# Editing a minibinder against a CheW-like domain

The target is a CheW-like domain-containing protein from Blastocatellia.

Target sequence: MNKSLHDSDEPSCGGKIRKLQLLRAGSVQFAILADEIAAIVDWREPTPLPHAPKSVLGVASVQARMLTVFDLATLLGESSSSDEPFQHIVALRGDEQLALAVENLGELIEIADDEFAATRERAGTLVSGVLNHGGGEINILNVKELFPTAIQGRERRRRRFQTS

Starting binder, 69 residues: SSELEKEIERLRRKLGKDFKGFQTAYRIVREEPKKELKGKVDEEEKEKKVEENGLQMIKLFLLIYEANQ

The predicted pose of the binder on its target:
Amino acid sequence: MNKSLHDSDEPSCGGKIRKLQLLRAGSVQFAILADEIAAIVDWREPTPLPHAPKSVLGVASVQARMLTVFDLATLLGESSSSDEPFQHIVALRGDEQLALAVENLGELIEIADDEFAATRERAGTLVSGVLNHGGGEINILNVKELFPTAIQGRERRRRRFQTS
Amino acid sequence: SSELEKEIERLRRKLGKDFKGFQTAYRIVREEPKKELKGKVDEEEKEKKVEENGLQMIKLFLLIYEANQ
């Protein structure tokens, strides 16, 4: 029933590896799964959208996909004291049409699949977990929360204005 | 004369005076994919991607507009 002939010579447990792409946004390191990345291209200025939150830089076409480009540091409330220019756009896979503006790419690291699963304590939040690597902490990014975090934060501020 | 044009007109009616601000961004983003696809795909596939991008842009505009009300 199972097609195990291709896997008969390999251990079936503990062998899966996840690849994480490290990213720098301001003073903090973040990571996403490499298989969430569709392309990494050189930075170019996104077209701004009127009334968008500051964490949404605008839209850009990457490989013929229209993508919403997020400033990850601004979205997370990180320090914007860095004068470093954006150097890359990280286009994400999926129908959400998302991209990240980053200053620097870090290394691509490997982690066991069960170790990665153990880091995801807060699956419903933008930073879904933390990984220790190289003596520092790396924030695991839940890319599905980019839009909700950017948009819902603005809507809640406007509702505060109307409670008096 | 496409579904895209019908949805743009629906957006214009919904946004009213705010539509003018989105119109410029929409035109730019709509045309960039055409340049990227030049000579790489047939005309039918190019039109599909252009329409898909346009409809996604309208969805994005509506999300931003509704969050600001």

Every structure and binding effect described here is a computed prediction, not a measurement.

## 1. Valine in place of Ile28

Is the binder predicted to stick better with valine in place of Ile28?

Result: No, predicted binding stays roughly where it was.

Ile28, on the binder's second helix, only grazes the target's Thr47. The smaller valine rests against that residue, but the closer contact brings no clear benefit. The starting design remains the parent, meaning the best design so far, on which each variant is built.

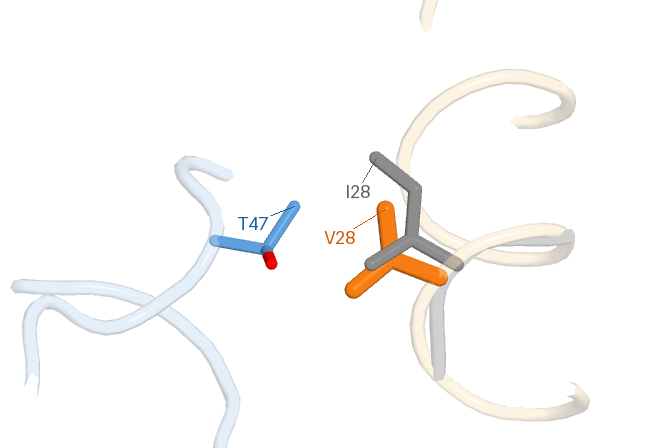
Valine in place of Ile28 beside the target's Thr47, with the old side chain gray, the new one orange and target residues blue. The close-ups each come from a single predicted structure, whose polar contacts are dashed; the description keeps to bonds found in a majority of the models.

## 2. Lysine in place of Ile64

Would lysine in place of Ile64 hurt the binder's modelled grip?

Result: Yes, it is predicted to weaken binding.

From the binder's third helix, Ile64 lies against the target's Leu49, His51 and Ala52. Lysine meets the target's Thr47 instead, and the binder adopts a different pose. A charged tip probably suits this largely nonpolar patch poorly. The edit is dropped.

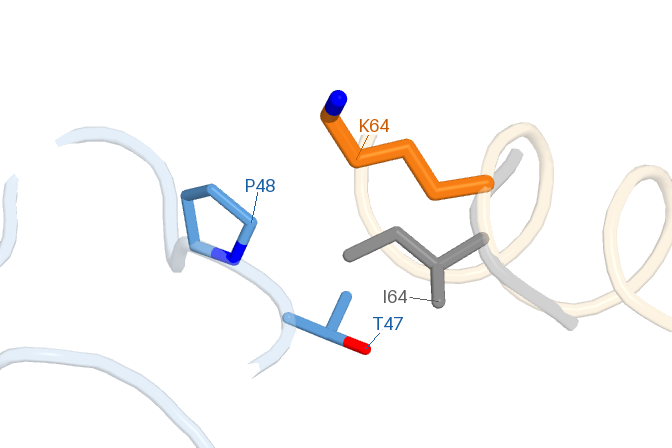
Lysine in place of Ile64 near the target's Thr47 and Pro48, with the old binder laid onto the new pose.

## 3. Tyrosine in place of Phe61

What's the predicted verdict on tyrosine in place of Phe61?

Result: Favorable, with much stronger binding expected.

Phe61, on the third helix, leans on the target's Leu49. Tyrosine keeps that contact, adds the target's Pro50 and hydrogen bonds to its backbone. The likely advantage is a hydroxyl that finds a partner while the ring stays packed. The binder's Asp18 also gains a hydrogen bond to the target's His51. This variant becomes the parent.

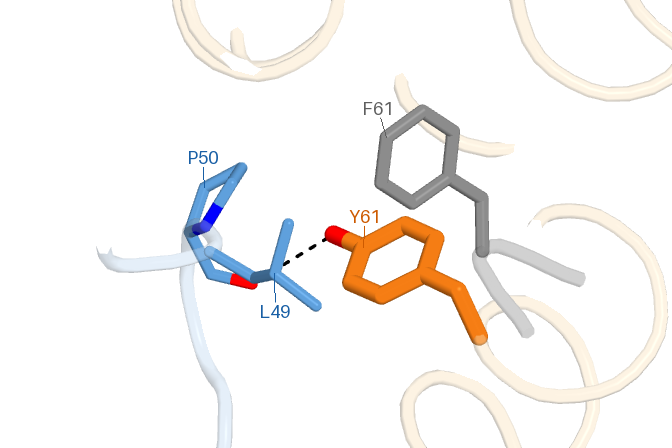
Tyrosine in place of Phe61, with the target's Leu49 and Pro50.

## 4. Alanine in place of Gly54

Should a variant with alanine in place of Gly54 be expected to bind worse than the parent?

Result: Yes, far worse in the prediction.

Gly54, on the third helix, just brushes the target's Met66. Alanine makes no lasting target contact, and the binder's neighboring Asn53 loses hydrogen bonds to the target's Met66 and Gln97, though it gains one to the target's Ala64. There may be no room here for even a methyl group. Glycine stays.

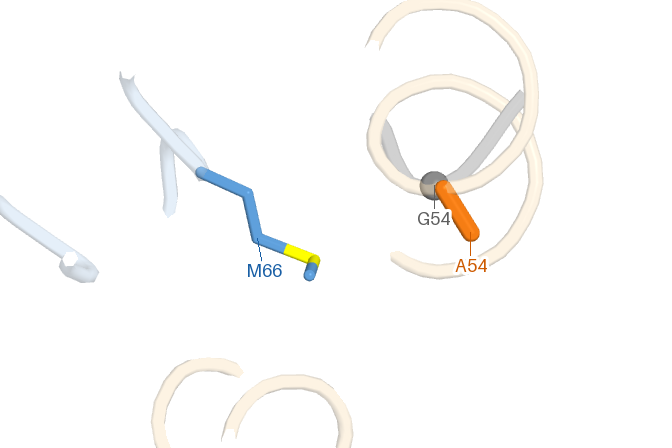
Alanine in place of Gly54, with the target's Met66.

## 5. Edits at Phe22, Val29 and Glu32

Imagine leucine in place of Phe22, proline in place of Val29 and serine in place of Glu32. How would predicted affinity compare?

Result: It comes out far below the parent's.

All three sit on the second helix. Leucine keeps Phe22's contact with the target's Pro50 but loses Leu49. Proline gives up Val29's packing against the target's Thr47, Val59 and Met66, and serine forfeits the salt bridge to the target's Arg44. The pose shifts. Proline may distort the helix, but the blame cannot be divided, and none of the edits is kept.

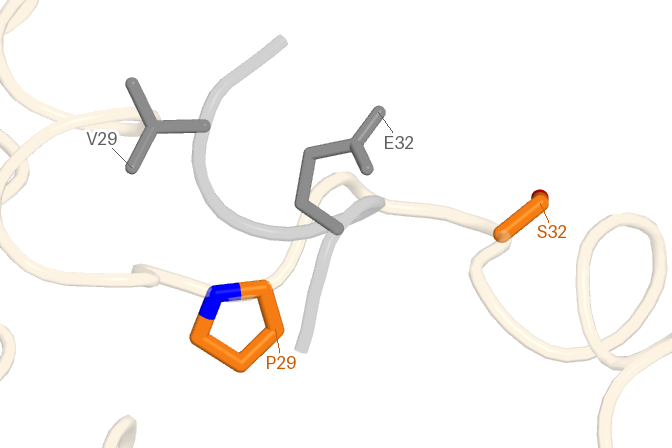
Proline in place of Val29 and serine in place of Glu32, with the old binder laid onto the new pose and no target residue close enough to draw.

## 6. Edits at Val29, Glu32 and Gly54

With phenylalanine in place of both Val29 and Glu32, and isoleucine in place of Gly54, is the binder expected to keep, gain or lose binding?

Result: It is predicted to lose a great deal.

No reliable bound arrangement emerges, so the new contacts are unknown. The edits remove the charge that pairs with the target's Arg44 and add bulk at two positions near its Met66. Isoleucine is a suspect, given how alanine fares there, but it is not tested alone. The parent stands.

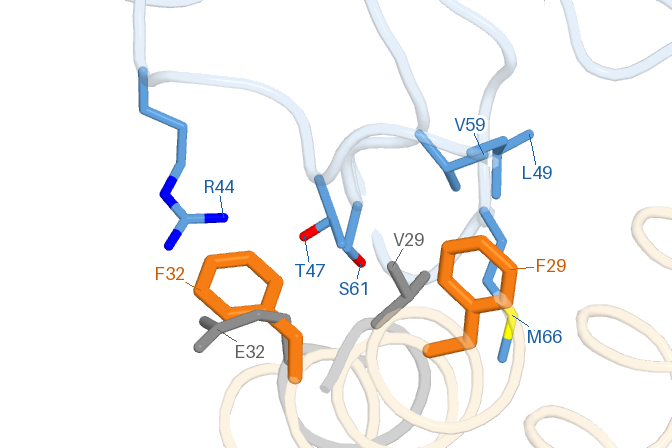
Phenylalanine in place of Val29 and Glu32, laid onto the parent's pose near the target's Arg44, Val59, Ser61 and Met66.

## 7. Edits at Arg30, Pro33 and Asn68

Do lysine in place of Arg30, isoleucine in place of Pro33 and glutamine in place of Asn68 make the modelled binder stick better?

Result: Yes, predicted binding improves.

Lysine, like arginine, hardly reaches the target's Met66. Isoleucine covers the target's Ala64 and Met66, as proline did. Glutamine stays against the target's Pro53 but lacks asparagine's hydrogen bond to the His51 backbone in this model. These contacts don't explain the gain. Removing a proline might steady the second helix, though no edit can take individual credit. All three enter the parent.

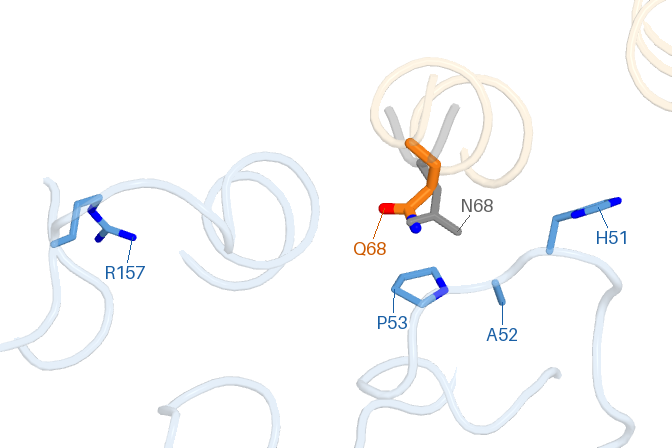
Glutamine in place of Asn68, with the target's His51, Ala52, Pro53 and Arg157.

## 8. Edits at Asp18, Gln56 and Tyr61

Would tyrosine in place of Asp18, serine in place of Gln56 and aspartate in place of Tyr61 hurt the predicted grip?

Result: Yes, binding is expected to weaken sharply.

Tyr18 touches the target's His51 without aspartate's hydrogen bond. Ser56 bonds to the target's Gln97 but lets go of Asp95. Asp61 still meets the target's Leu49, while its hydrogen bond moves from the target's Pro50 to Thr68. Replacing a ring with a charge beside leucine is plausibly costly, although the other edits may contribute. The variant is discarded.

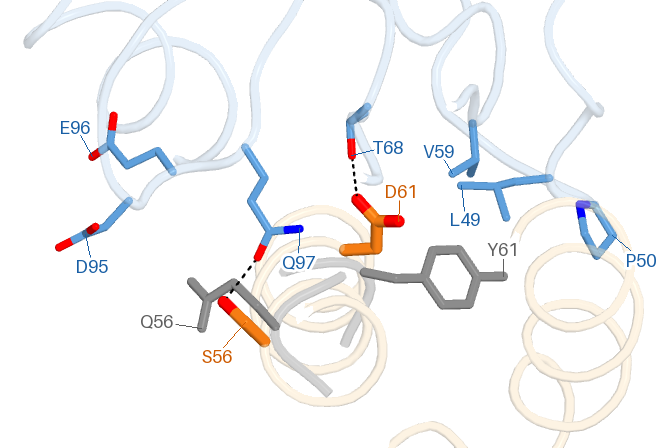
Aspartate in place of Tyr61 and serine in place of Gln56, with target residues including Leu49, Pro50, Thr68, Asp95 and Gln97.

## 9. Phenylalanine in place of Val29

What's the computed verdict on phenylalanine in place of Val29 by itself?

Result: Indifferent, with no real change in predicted binding.

The ring keeps valine's contacts with the target's Val59 and Met66 and extends along the strand to Ala60 and Ser61. Meanwhile, the binder's Phe22 and Tyr26 lose packing, perhaps cancelling the gain. Tolerance of the ring here points toward the other edits in variant 6, although the parent differs. Valine stays.

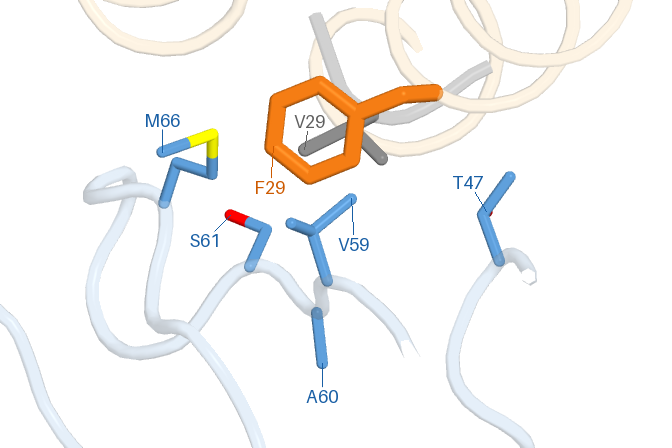
Phenylalanine in place of Val29, with the target's Thr47, Val59, Ala60, Ser61 and Met66.

## 10. Glutamate in place of Tyr26

Is a binder with glutamate in place of Tyr26 expected to bind worse than the parent?

Result: Yes, it is predicted to be much worse.

Tyr26 reaches from the second helix to the target's Met66. Glutamate finds no stable partner, the pose shifts, and the binder's Asp18 loses the target's His51. The ring may support the binder's shape as well as cover the methionine, jobs a charged side chain would do poorly. Tyrosine is retained.

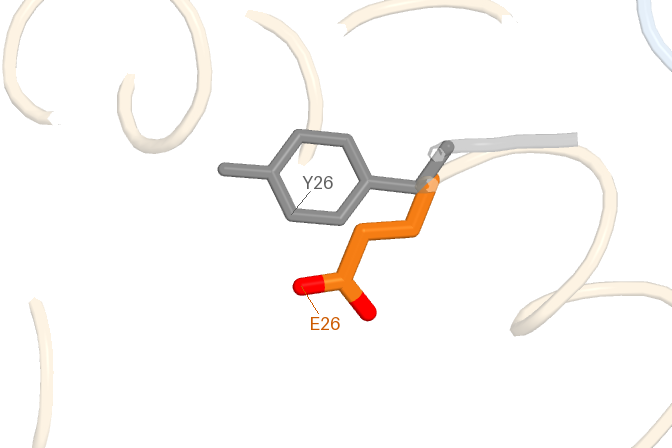
Glutamate in place of Tyr26, with the old binder laid onto the new pose and no target residue near enough to show.

## 11. Arginine in place of Ala67

Suppose the only edit is arginine in place of Ala67. How would modelled affinity compare?

Result: It is roughly unchanged.

Near the end of the third helix, Ala67 touches the target's Ile151. Arginine preserves this and reaches the target's Gln152, hydrogen bonding to its backbone. However, the binder's Ile64 loses the target's Phe147, among other losses that may offset the new bond. The edit is not adopted.

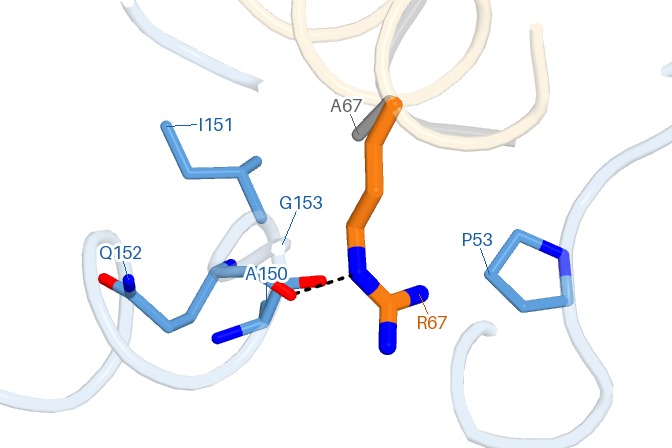
Arginine in place of Ala67 near the target's Ile151 and Gln152, with the old binder laid onto the new pose.

## 12. Asparagine in place of Glu52

Is a variant with asparagine in place of Glu52 expected to keep, gain or lose binding?

Result: It is likely to keep it.

Both side chains, on the third helix, only skim the target's Gln97. With so little contact, the charge probably matters little to the interface. The parent is unchanged.

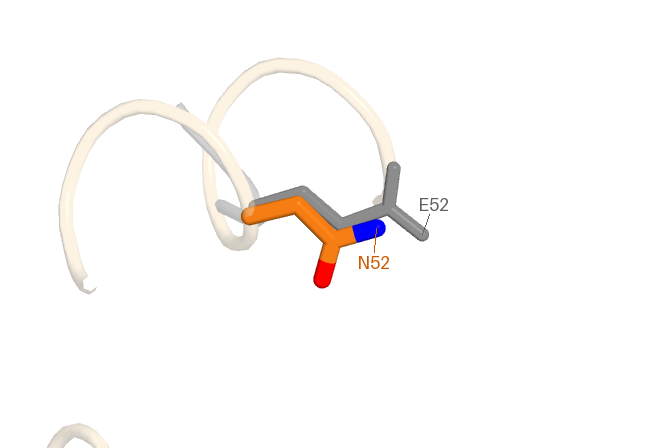
Asparagine in place of Glu52, with no target residue close enough to draw.

## 13. Edits at Ile33, Gln56 and Tyr61

Are phenylalanine in place of Ile33, lysine in place of Gln56 and tryptophan in place of Tyr61 predicted to make the binder stick better?

Result: No, computed binding stays about level.

Phe33 adds the target's Arg65 to isoleucine's contacts. Lys56 replaces a backbone hydrogen bond to the target's Asp95 with a salt bridge. Trp61 covers the target's Leu49 and Val59 and bonds to Thr68 instead of Pro50. The combination is tolerated, though individual gains and losses could be cancelling. It is not carried forward.

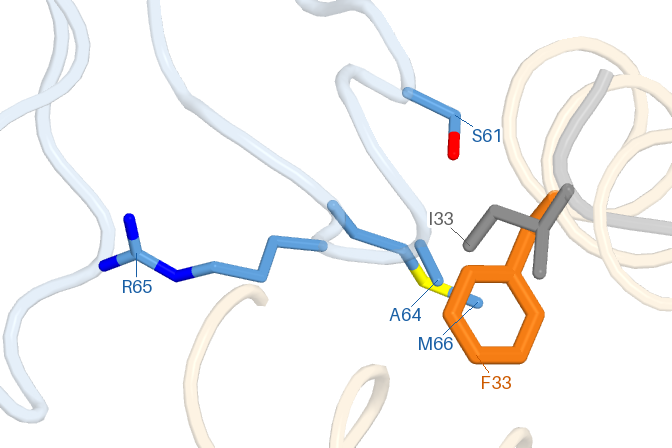
Phenylalanine in place of Ile33, with the target's Ser61, Ala64, Arg65 and Met66.

## 14. Edits at Glu32, Ile33 and Leu63

Would valine in place of Glu32, tryptophan in place of Ile33 and glutamate in place of Leu63 hurt the modelled grip?

Result: Yes, predicted binding falls steeply.

The binder takes a different pose. Val32 lands on the target's Pro53, without glutamate's salt bridge to Arg44. Trp33 leaves the target's Ala64 and Met66 for Pro50 and His51. Glu63 loses leucine's contact with the target's Phe147, whose ring is a poor partner for a negative charge. Any of these edits could drive the move, and all are dropped.

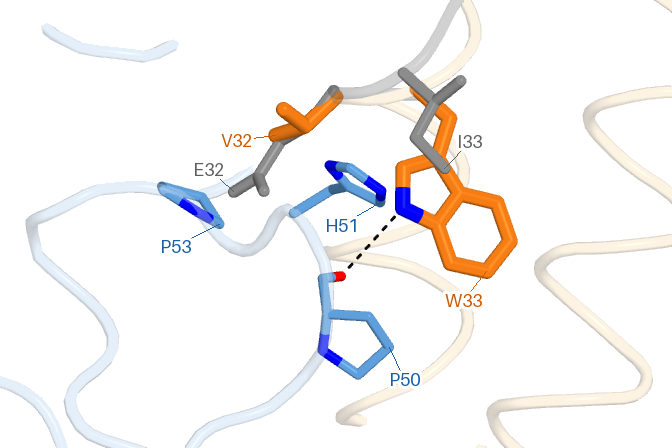
Tryptophan in place of Ile33 and valine in place of Glu32 near the target's Pro50, His51 and Pro53, with the old binder laid onto the new pose.

## 15. Asparagine in place of Leu60

What's the predicted verdict on asparagine in place of Leu60?

Result: Favorable, with stronger binding expected.

Leu60, on the third helix, rests on the target's Phe147. Asparagine holds that contact and adds a hydrogen bond to the backbone of the target's Glu96. A small neutral amide seems to suit this border between a ring and a polar loop. The gain comes despite the binder's Glu32 losing its salt bridge. This variant is the new parent.

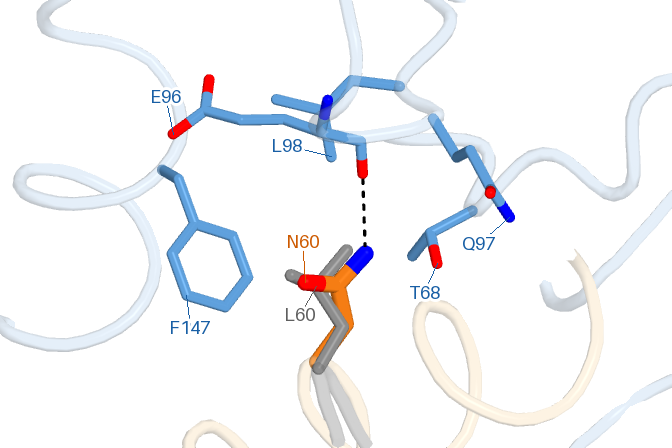
Asparagine in place of Leu60, with target residues including Glu96, Gln97 and Phe147.

## 16. Glutamine in place of Ala25

Should glutamine in place of Ala25 give worse predicted binding than the parent?

Result: No, it comes out about the same.

Ala25, on the second helix, sits at the fringe of the target's Thr47, Pro48 and Leu49. Glutamine settles on that Thr47 and hydrogen bonds to the Pro48 backbone. Ordering a flexible side chain may cost as much as the bond returns. Alanine stays.

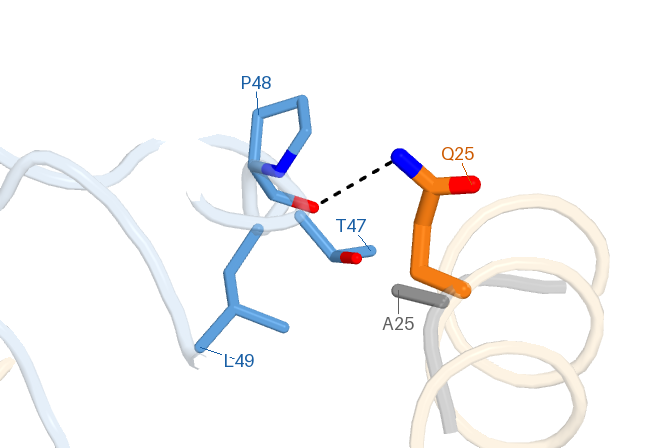
Glutamine in place of Ala25, with the target's Thr47, Pro48 and Leu49.

## 17. Leucine in place of Ile64

Picture the parent with leucine in place of Ile64. How would predicted affinity compare?

Result: It is comparable.

Ile64 now contacts the target's Pro53, Val56 and Phe147. Leucine adds the target's Phe70, Ala150 and Ile151, while the binder's Phe22 loses the target's Leu49 and Pro50. Taken with the lysine variant, this suggests that nonpolar character matters more here than branching. Isoleucine is retained.

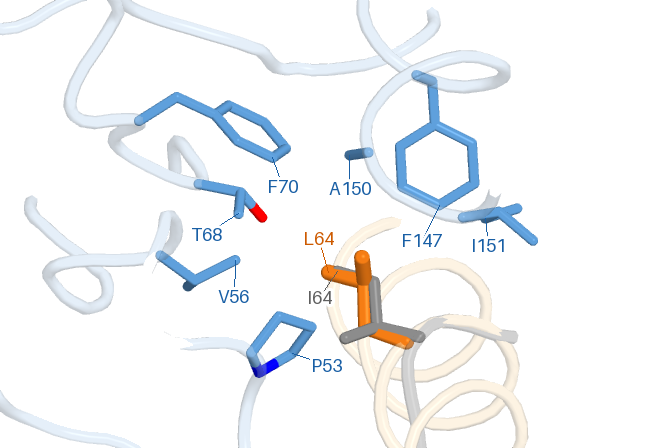
Leucine in place of Ile64, with target residues including Pro53, Val56, Phe70, Phe147 and Ile151.

## What this target wants

The best design overall is variant 15, with a confidently modelled interface and predicted binding far better than the starting binder's. It carries Lys30, Ile33, Asn60, Tyr61 and Gln68.

Final sequence: SSELEKEIERLRRKLGKDFKGFQTAYRIVKEEIKKELKGKVDEEEKEKKVEENGLQMIKNYLLIYEAQQ

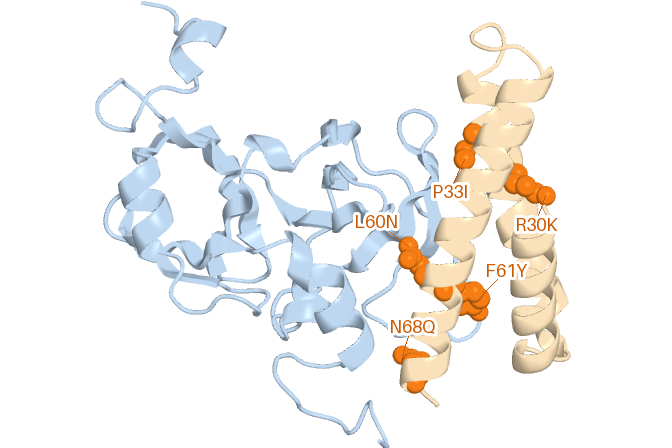
The final complex, with the target pale blue, the binder pale orange and side chains that differ from the start as orange spheres.

The predictions favor nonpolar cover over three target patches. The binder's Tyr26, Val29, Ile33 and Met57 gather around the target's Met66. The binder's Phe22 and Tyr61 lie on the target's Leu49 and Pro50, while the binder's Leu63 and Ile64 meet the target's Phe147.

They also favor polar groups that reach the target's backbone without sacrificing packing, as the binder's Tyr61 does at Pro50 and its Asn60 at Glu96. The final model adds links from the binder's Asp18 to the target's His51, from its Glu36 to the target's Arg44, and from its Asn53 to the target's Met66 and Gln97.

The predictions argue for keeping the binder's Gly54 and against glutamate at its position 26 or lysine at 64. Combined edits also cast doubt on proline at binder position 29 and acids at 61 or 63. Extra contacts alone, as at binder positions 25, 29 and 67, bring no predicted gain.